# Side-chain replacements in a minibinder against Cmr5

The target is the CRISPR type III-B/RAMP module-associated protein Cmr5, from Clostridia.

Target sequence: MGAIHDEMSKEAYEMVRKAGINNSEFRSLARAFPSMLQVNGLGNAIAFLYAKKNDQNKKDKKNEKDVKNVHDILYKEIECWTWRTLEHQQEEQAQKSENPKLPLDLMERITKLDSTGYRIYTDEIMHLCLWIKRFAEGMIKAEK

Starting binder sequence: SKKERVKRRIYRLIRFLKEQGDPKNENAIRILEEFVRRLDLSDDEIDEIEHLLEFYQFAHGYDD

Modelled complex:
Amino acid sequence: MGAIHDEMSKEAYEMVRKAGINNSEFRSLARAFPSMLQVNGLGNAIAFLYAKKNDQNKKDKKNEKDVKNVHDILYKEIECWTWRTLEHQQEEQAQKSENPKLPLDLMERITKLDSTGYRIYTDEIMHLCLWIKRFAEGMIKAEK
Amino acid sequence: SKKERVKRRIYRLIRFLKEQGDPKNENAIRILEEFVRRLDLSDDEIDEIEHLLEFYQFAHGYDD
């Protein structure tokens, strides 16, 4: 495979490290998310993250400190990775523009995909999320 | 217990999906039935399943 895919595991490691080694909610989401992709497909899985990341009212049941919206974390990780690896021609054009904006919103990109692009995105996201799951299982403590 | 509450939620979701009769739900039903049959679900697996239940409720418009 190409060199960019060799970097996927290194990036997934950093993604999990940045989510926090005590972020048990991220761990459990990362364990569940590949199933969401597999059973209901890319559109429903990403729409779920999109809806939950925008739900400010649900974050109040945290353990009094460092609350992070884990759906937002995972959404942005997938958003940035797929922008870099699957949209690099668009990234190059954006860098030439006077007002570069990176990355374009993941949900907006997904709604415009044809069937081939949908398959490519699904495969890439599944591979990334399996690495995230593996590292989350090894690096983050389960909720007690 | 938490394990028993989660298993009851899974049973209710399985019933809901079966009542819809949509063959696209057969894989989800199979997975959920396997979780219910397991006697040795860990706390890790329970926490994972709770995210899956939230997702299935979202995807199917099911109100628990």
């Amino acid at each position: 495979m190409g060199a960019i895919h060799d970097e996927m595991s290194k990036e997934a490691y950093e993604m999990v490290r940045k989510a926090g080694i005590n972020n048990s909610e991220f761990r459990s989401l990362a364990r569940a998310f590949p199933s969401m992709l597999q059973v209901n497909g890319l559109g429903n899985a990403i729409a779920f993250l999109y809806a939950k990341k925008n739900d400010q009212n649900k974050k109040d049941k945290k353990n009094e400190k460092d609350v992070k919206n884990v759906h937002d974390i995972l959404y942005k990780e997938i958003e940035c990775w797929t922008w870099r690896t699957l949209e690099h021609q668009q990234e190059e054009q954006a860098q030439k523009s006077e007002n570069p904006k990176l990355p374009l919103d993941l949900m907006e990109r997904i709604t415009k995909l044809d069937s081939t692009g949908y398959r490519i995105y699904t495969d890439e996201i599944m591979h990334l999320c399996l690495w995230i799951k593996r590292f989350a299982e090894g690096m983050i403590k389960a909720e007690k | 217990s938490k394990k028993e509450r989660v298993k009851r939620r899974i049973y209710r979701l399985i019933r809901f999906l079966k009542e819809q009769g949509d063959p696209k739900n057969e894989n989800a039903i199979r997975i959920l039935e396997e979780f219910v049959r397991r006697l040795d679900l860990s706390d890790d697996e329970i926490d994972e399943i709770e995210h899956l239940l939230e997702f299935y409720q979202f995807a199917h418009g099911y109100d628990d």

Structures and binding outcomes alike are predictions drawn from a modeled interface, not measurements.

1. The first mutant makes the replacements E48R and F58Y in the starting binder, the initial baseline. Binder E48 lies against target R31 and A32, forming a salt bridge with R31, while binder F58 rests on target A47, F48 and A51. If the binder is edited this way, it is predicted to bind less strongly. The mutant has no reliable modeled placement. Repulsion between the new arginine and target R31 is a plausible cause, although the tyrosine may contribute.

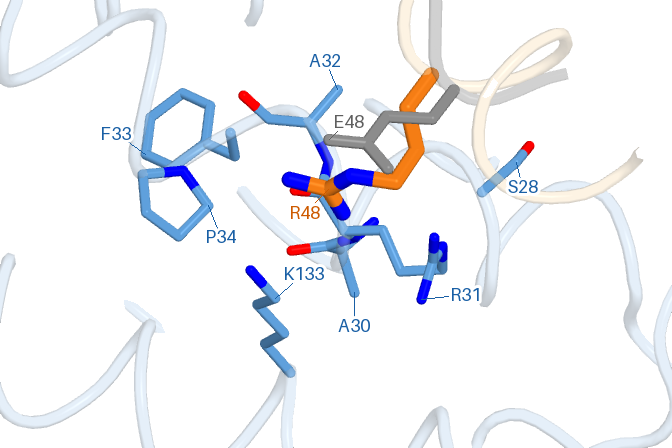
E48R laid onto the baseline pose near target R31 and A32, with the old side chain gray, the new one orange and target residues blue. In every panel, a dashed line is a polar contact in that particular model; the text counts only contacts that most of the models share.

2. D44S and E54M replace two binder acids: D44 pairs with target R27, and E54 pairs with target K52 while touching target F48. When they are introduced into the baseline, predicted binding declines. How this mutant sits is uncertain. Neither new side chain can form a salt bridge, so lost charge pairing may be responsible.

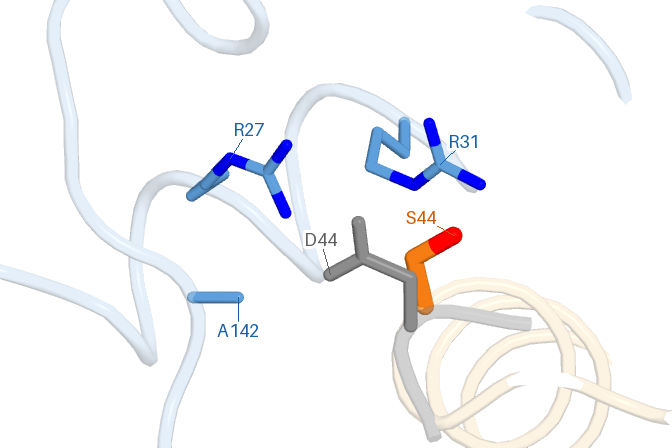
D44S laid onto the baseline pose, with target R27, R31 and A142.

3. A28S and D47G alter marginal contacts: binder A28 grazes target V39, and binder D47 grazes target S28 and E143. Due to these replacements, the modeled interaction is reinforced, and the mutant becomes the baseline. The new serine brushes target V39 and N40, and the glycine brushes target S28. Binder H51 moves its hydrogen bond from target S28 to the backbone of target E25, and binder Y56 leaves target V39. Removing an acid near target E143 may ease repulsion, but neither replacement can be credited alone.

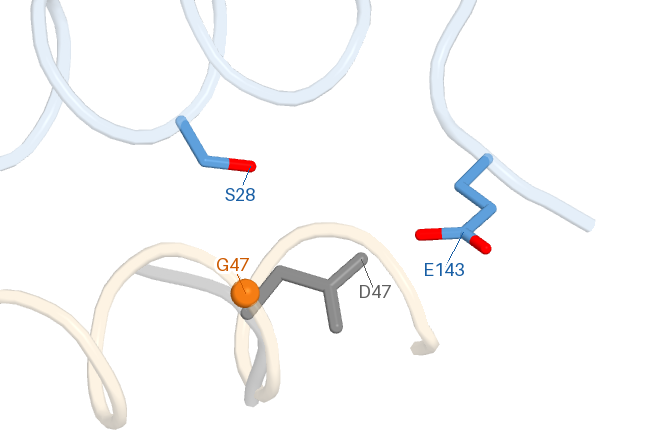
D47G beside target S28 and E143.

4. D44E and H51F both fall in the binder's third helix. In the baseline, D44 pairs with target R27 and R31, and H51 lies against target S28 and L29 while bonding to the backbone of target E25. Predicted binding with these replacements improves greatly, and both are carried forward. Binder E44 pairs with target R27 and touches target A142, while F51 spreads across target E25, S28, L29, V70 and H71. Binder E54 loses its salt bridge to target K52. The phenyl ring probably suits the nonpolar patch at target L29 and V70 better than histidine does, though the longer acid may also help.

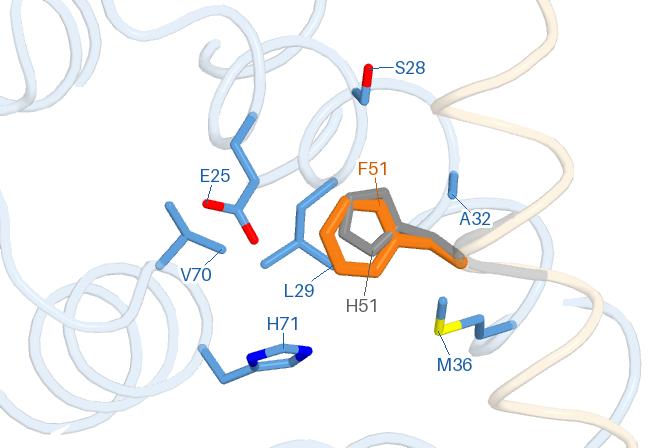
H51F among target E25, S28, L29, V70 and H71.

5. E44D shortens the binder acid that meets target R27 and A142, and E48I replaces the one that pairs with target R31. Under these replacements, predicted affinity goes down sharply. Binder D44 pairs with target R27 and R31, and I48 still lies against target R31 and A32, but without a salt bridge. This suggests that packing alone is insufficient at binder position 48, although the shorter acid at 44 may share the blame.

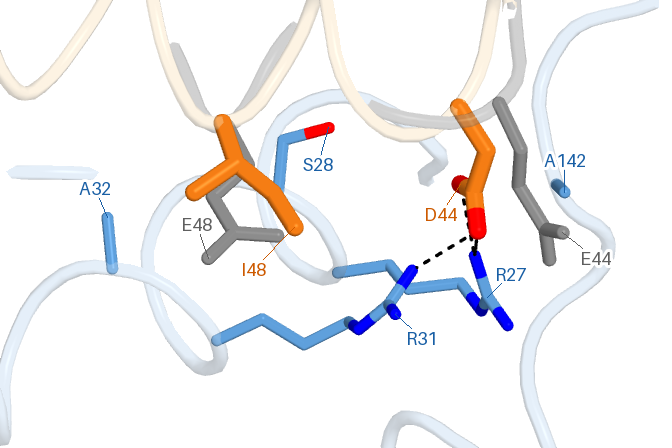
E48I and E44D, with target R27, R31, A32 and A142.

6. The next mutant carries K2R and F51P. Binder K2, in the first helix, pairs with target E143, and F51 covers the patch around target L29 and V70. After these replacements, the binder is expected to hold the target far more loosely than the baseline does. No dependable pose emerges. Arginine keeps the positive charge, so proline is the likelier cause: it removes the aromatic ring and lacks the backbone hydrogen needed within a helix.

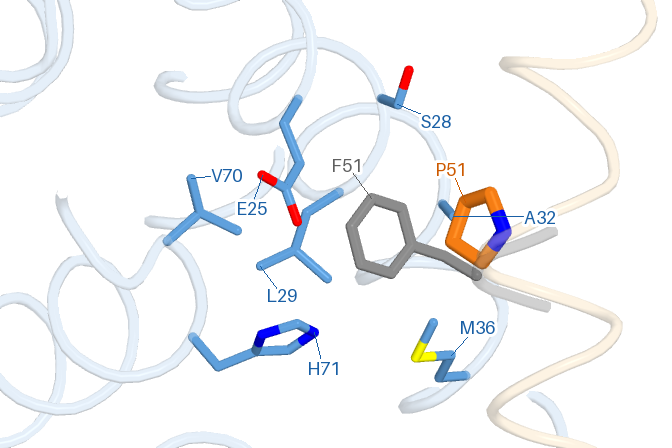
F51P, with target E25, S28, L29, V70 and H71.

7. E44R and E48Q replace the binder glutamates that pair with target R27 and R31, respectively. If the binder is edited this way, it is predicted to bind much less strongly. The new contacts cannot be assigned with confidence. Reversing one charge and neutralizing the other presumably leaves the two target arginines facing a surface that no longer complements them.

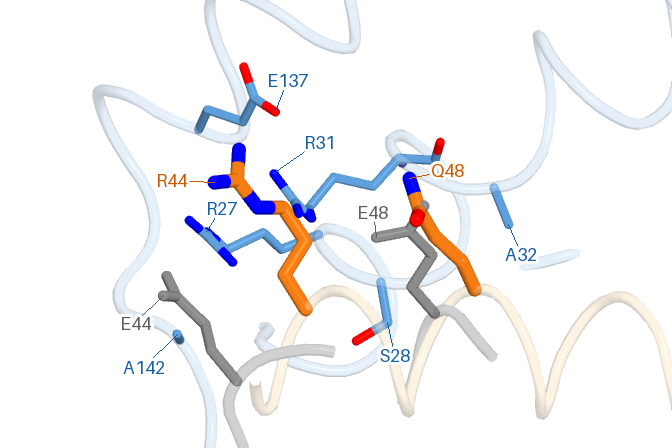
E48Q and E44R laid onto the baseline pose, with target R27, R31, A32 and A142.

8. E44D now comes with L52E. Binder E44 meets target R27 and A142, and L52 sits on target A32 and M36. When the pair is introduced into the baseline, computed binding declines steeply. Binder D44 only grazes target R31, and E52 scarcely reaches target A32, S35 and M36. A carboxylate is costly to bury against alanine and methionine, which may explain much of the loss, though the salt bridge from binder position 44 also disappears.

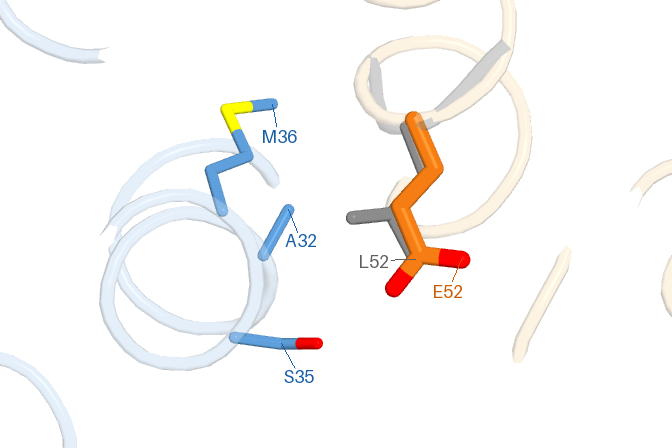
L52E facing target A32, S35 and M36.

9. E54K and A59F lie farther along the third helix, where binder E54 rests on target F48 and A59 just reaches target N40. Due to these replacements, the predicted interaction is undermined. Binder K54 still rests on target F48, F59 meets target N44, and Y56 gains packing and a hydrogen bond with target N40. These added contacts do not explain the decline.

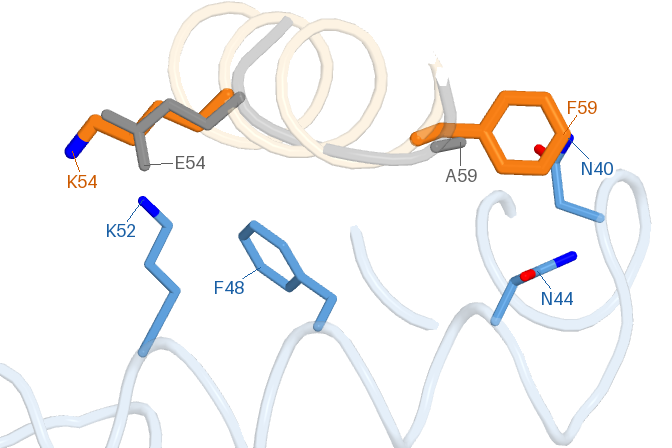
E54K and A59F, with target N40, N44, F48 and K52.

10. Q57M and A59M introduce two methionines. Binder Q57 has no consistent contact with the target, and A59 lightly touches target N40. Modeled binding with these replacements improves, and this mutant becomes the baseline. Binder M57 still lacks a steady partner, but M59 settles against target N40 and N44, and Y56 gains a hydrogen bond to target N40. The flexible methionine at 59 may fit the two asparagines well, although an indirect contribution from M57 cannot be excluded.

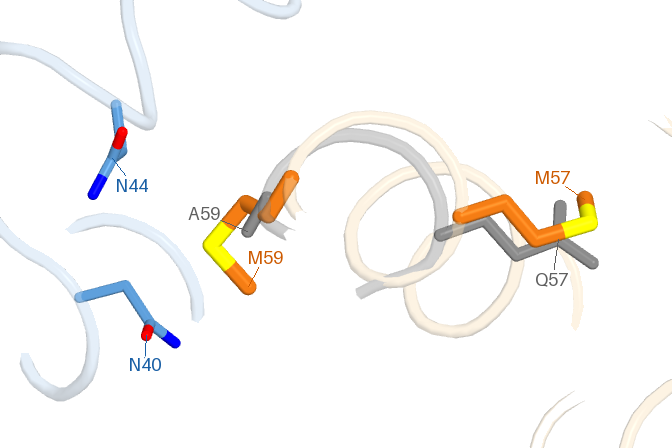
A59M and Q57M, with target N40 and N44.

11. G47T adds a side chain where the binder skims target S28, and L52H replaces the leucine on target A32 and M36. Under these replacements, expected affinity goes down markedly. Binder T47 touches target S28 and hydrogen-bonds to target E143, while H52 keeps target A32 but loses M36. Binder E44 gains a salt bridge to target R27, but binder D43 presses close to the like-charged target E143. That repulsion and the lost nonpolar packing probably outweigh the new bonds.

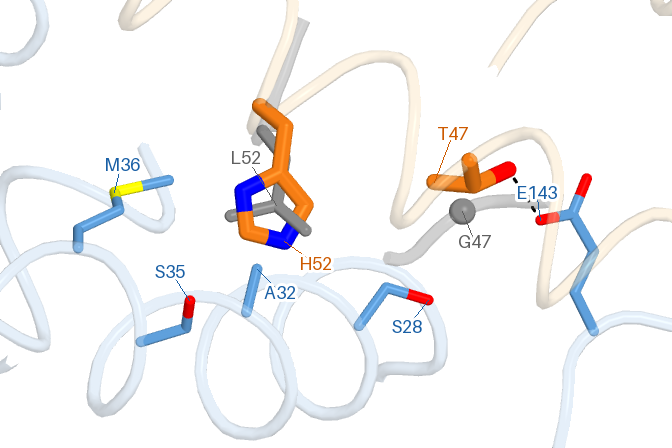
L52H and G47T, with target S28, A32, M36 and E143.

12. E48D shortens the binder's partner for target R31, and F55T replaces a ring nestled among target M36, N40, N44, A45 and F48. After these replacements, the binder is predicted to hold on much more loosely than the baseline does. Its position on the target is unresolved. Threonine is probably too small to fill the ring's place, and aspartate may reach the arginine less easily.

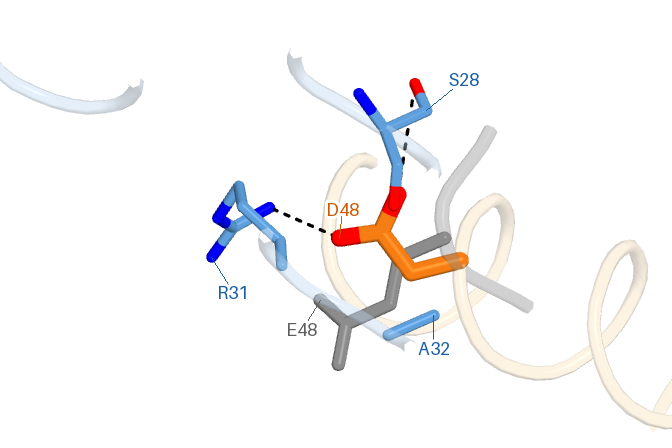
E48D near target S28, R31 and A32.

13. E48Y and F55I change the same binder positions, the acid paired with target R31 and the ring seated between target M36 and F48. If the binder is edited this way, it is expected to bind far less strongly. No trustworthy arrangement is found. Tyrosine cannot supply the salt bridge, and isoleucine, though nonpolar, lacks a broad flat face; either could account for the loss.

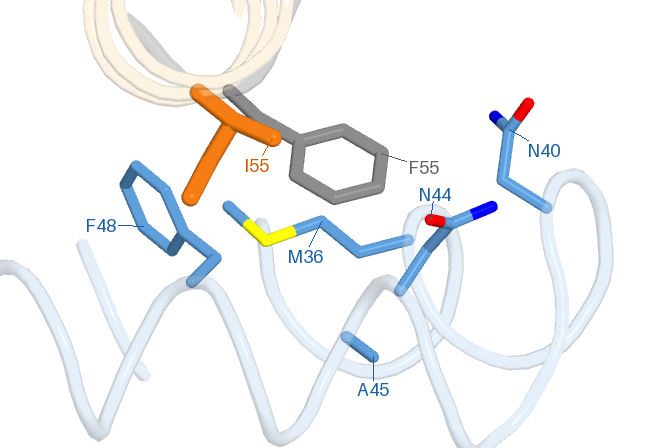
F55I laid onto the baseline pose, among target M36, N40, N44, A45 and F48.

14. G47S and F58V come next. Binder G47 skims target S28, and F58 covers target A47, F48 and A51. When these replacements enter the baseline, predicted binding declines. Binder S47 hydrogen-bonds to target E143, but V58 retains only target F48, and F55 loses touch with target A45. The smaller valine seems to give up more nonpolar packing than the new bond repays.

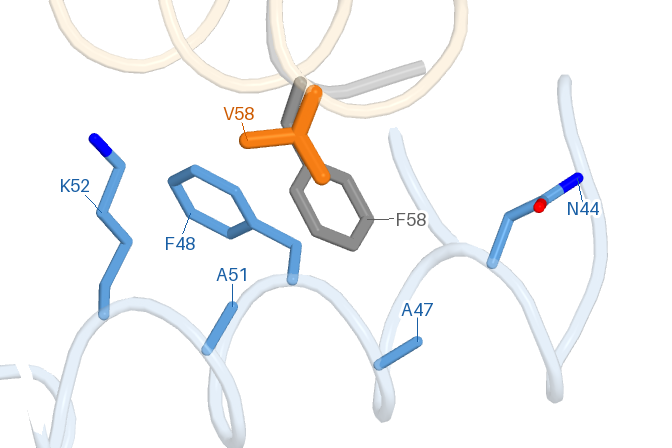
F58V, with target A47, F48 and A51.

15. F51H restores the original histidine where the binder covers target E25, S28, L29, V70 and H71, and M59Q replaces the methionine on target N40 and N44. Due to this pair, the computed interaction is severely undermined. The binder shifts, and H51 keeps only target S28 and L29. Binder Q59 touches and hydrogen-bonds to target N40 but misses N44, while binder Y56 loses its own bond to N40. Both polar substitutes appear to cover less of the target than the nonpolar residues do.

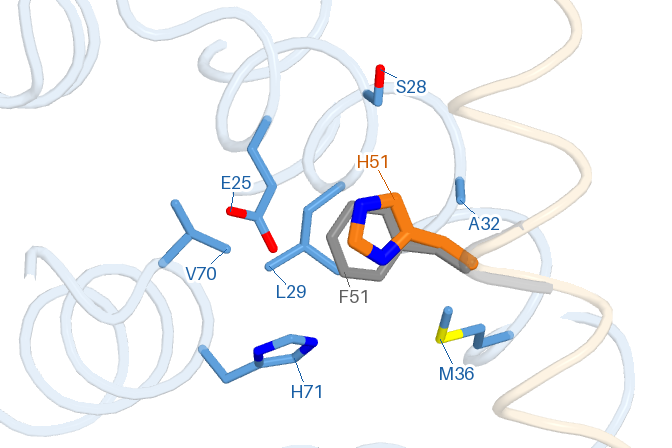
F51H among target E25, S28, L29, V70 and H71.

16. E48D is now combined with F55M, again changing the binder acid at target R31 and the ring amid target M36, N40, N44, A45 and F48. Predicted binding with these replacements worsens greatly. The model settles on no clear pose. A flexible chain may be a poor substitute for the ring, but since mutant 12 also carries E48D, the shorter acid could underlie both results.

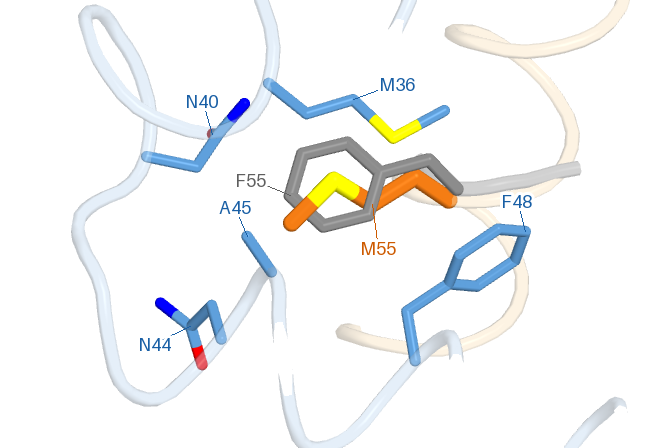
F55M, with target M36, N40, N44, A45 and F48.

17. L52Q and F55H replace binder neighbors that share target M36, with L52 also touching target A32 and F55 reaching target N40, N44, A45 and F48. Under these replacements, modeled affinity goes down steeply. The mutant cannot be placed reliably. Binder E48 is unchanged here, so the result suggests that making this nonpolar center more polar is damaging in itself.

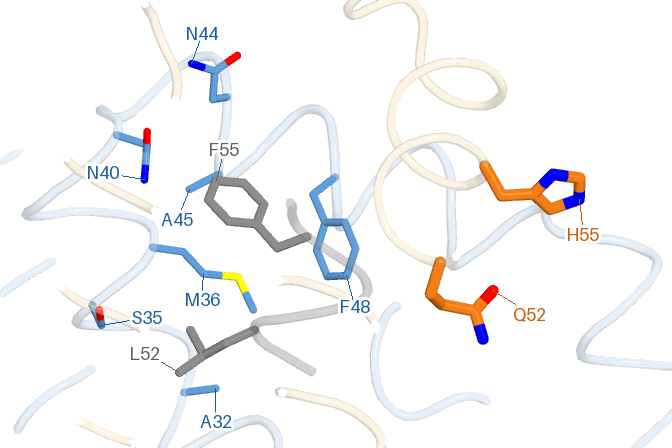
F55H and L52Q laid onto the baseline pose, with target A32, M36, N40, N44 and F48.

18. G47S returns alongside L52Y, changing the binder glycine near target S28 and the leucine on target A32 and M36. After these replacements, the binder is predicted to hold on more loosely than the baseline does. Binder S47 bonds to target E143, and Y52 lies against target A32, S35 and M36, hydrogen-bonding to the A32 backbone. Binder E44 gains salt bridges to target R27 and R31, and D43 meets target K144. The contacts leave the loss unexplained.

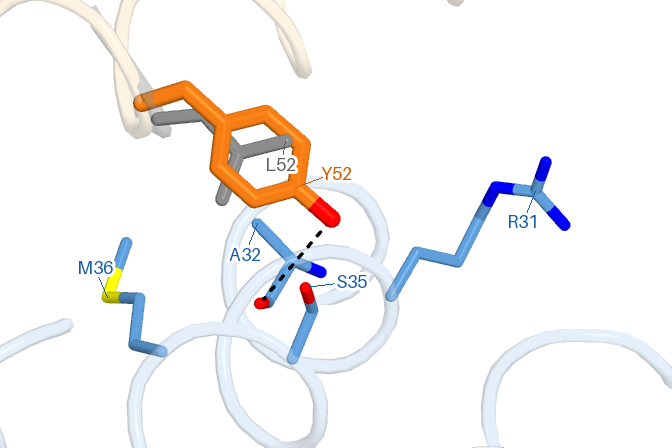
L52Y beside target R31, A32, S35 and M36.

19. E45W and M59Y introduce large aromatic side chains. Binder E45 only brushes target R31, whereas M59 lies on target N40 and N44. If the binder is edited this way, it is predicted to bind much less strongly. Binder W45 remains marginal, Y59 touches the same two asparagines, Y56 gains packing on target N40, and F55 loses target A45. A bulky ring at 59 may disturb binder F55, but these small changes do not readily explain so large a decline.

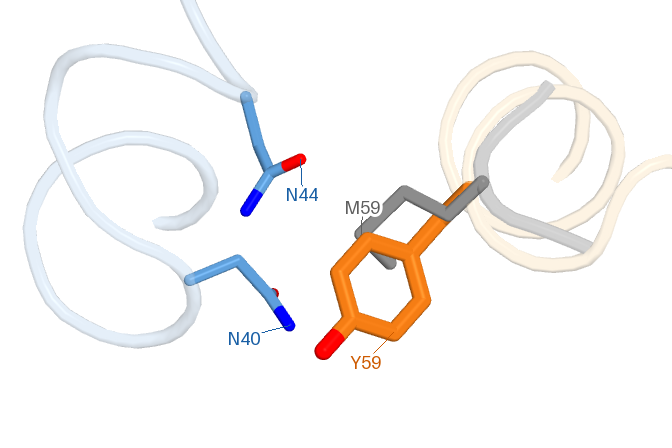
M59Y, with target N40 and N44.

The best design overall is mutant 10, which carries A28S, D44E, D47G, H51F, Q57M and A59M. Its interface is modeled with confidence, and it is predicted to bind far more strongly than the starting binder.

Final binder sequence: SKKERVKRRIYRLIRFLKEQGDPKNENSIRILEEFVRRLDLSDEEIGEIEFLLEFYMFMHGYDD

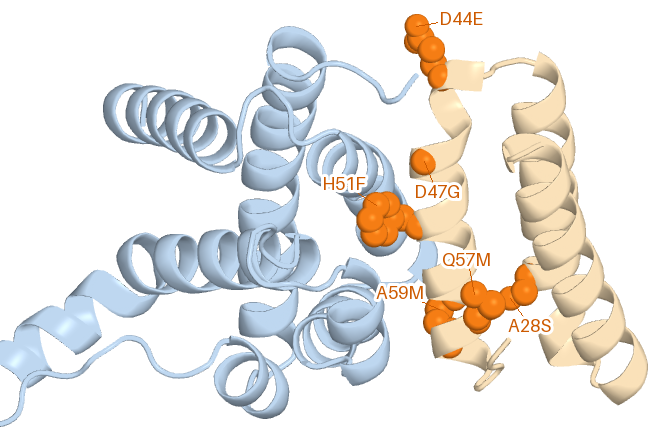
The final complex, with the target pale blue, the binder pale orange and the side chains that differ from the start as orange spheres.

The predictions favor a binder whose third helix presents a nonpolar face with acids at one end, although the role of each position is inferred from paired replacements. Three binder phenylalanines carry much of that face: F51 on the patch around target L29 and V70, F55 between target M36 and F48, and F58 over target A47, F48 and A51. Leucine is preferred at binder position 52, against target A32 and M36, and methionine at 59, against target N40 and N44, with binder Y56 hydrogen-bonding nearby.

Among the charged positions, the predictions favor glutamate at binder 48 to pair with target R31 and, less certainly, glutamate at 44 near target R27. Binder K2 pairs with target E143, and glycine at binder 47 keeps an acid away from that same residue. The changes to avoid are positive charges facing the target arginines, a shorter or neutral side chain at binder 48, proline within the helix, polar or smaller residues on the nonpolar face, and aromatic rings at 52 or 59. Extra hydrogen bonds at the edge of the interface are not predicted to make up for weaker packing at its center.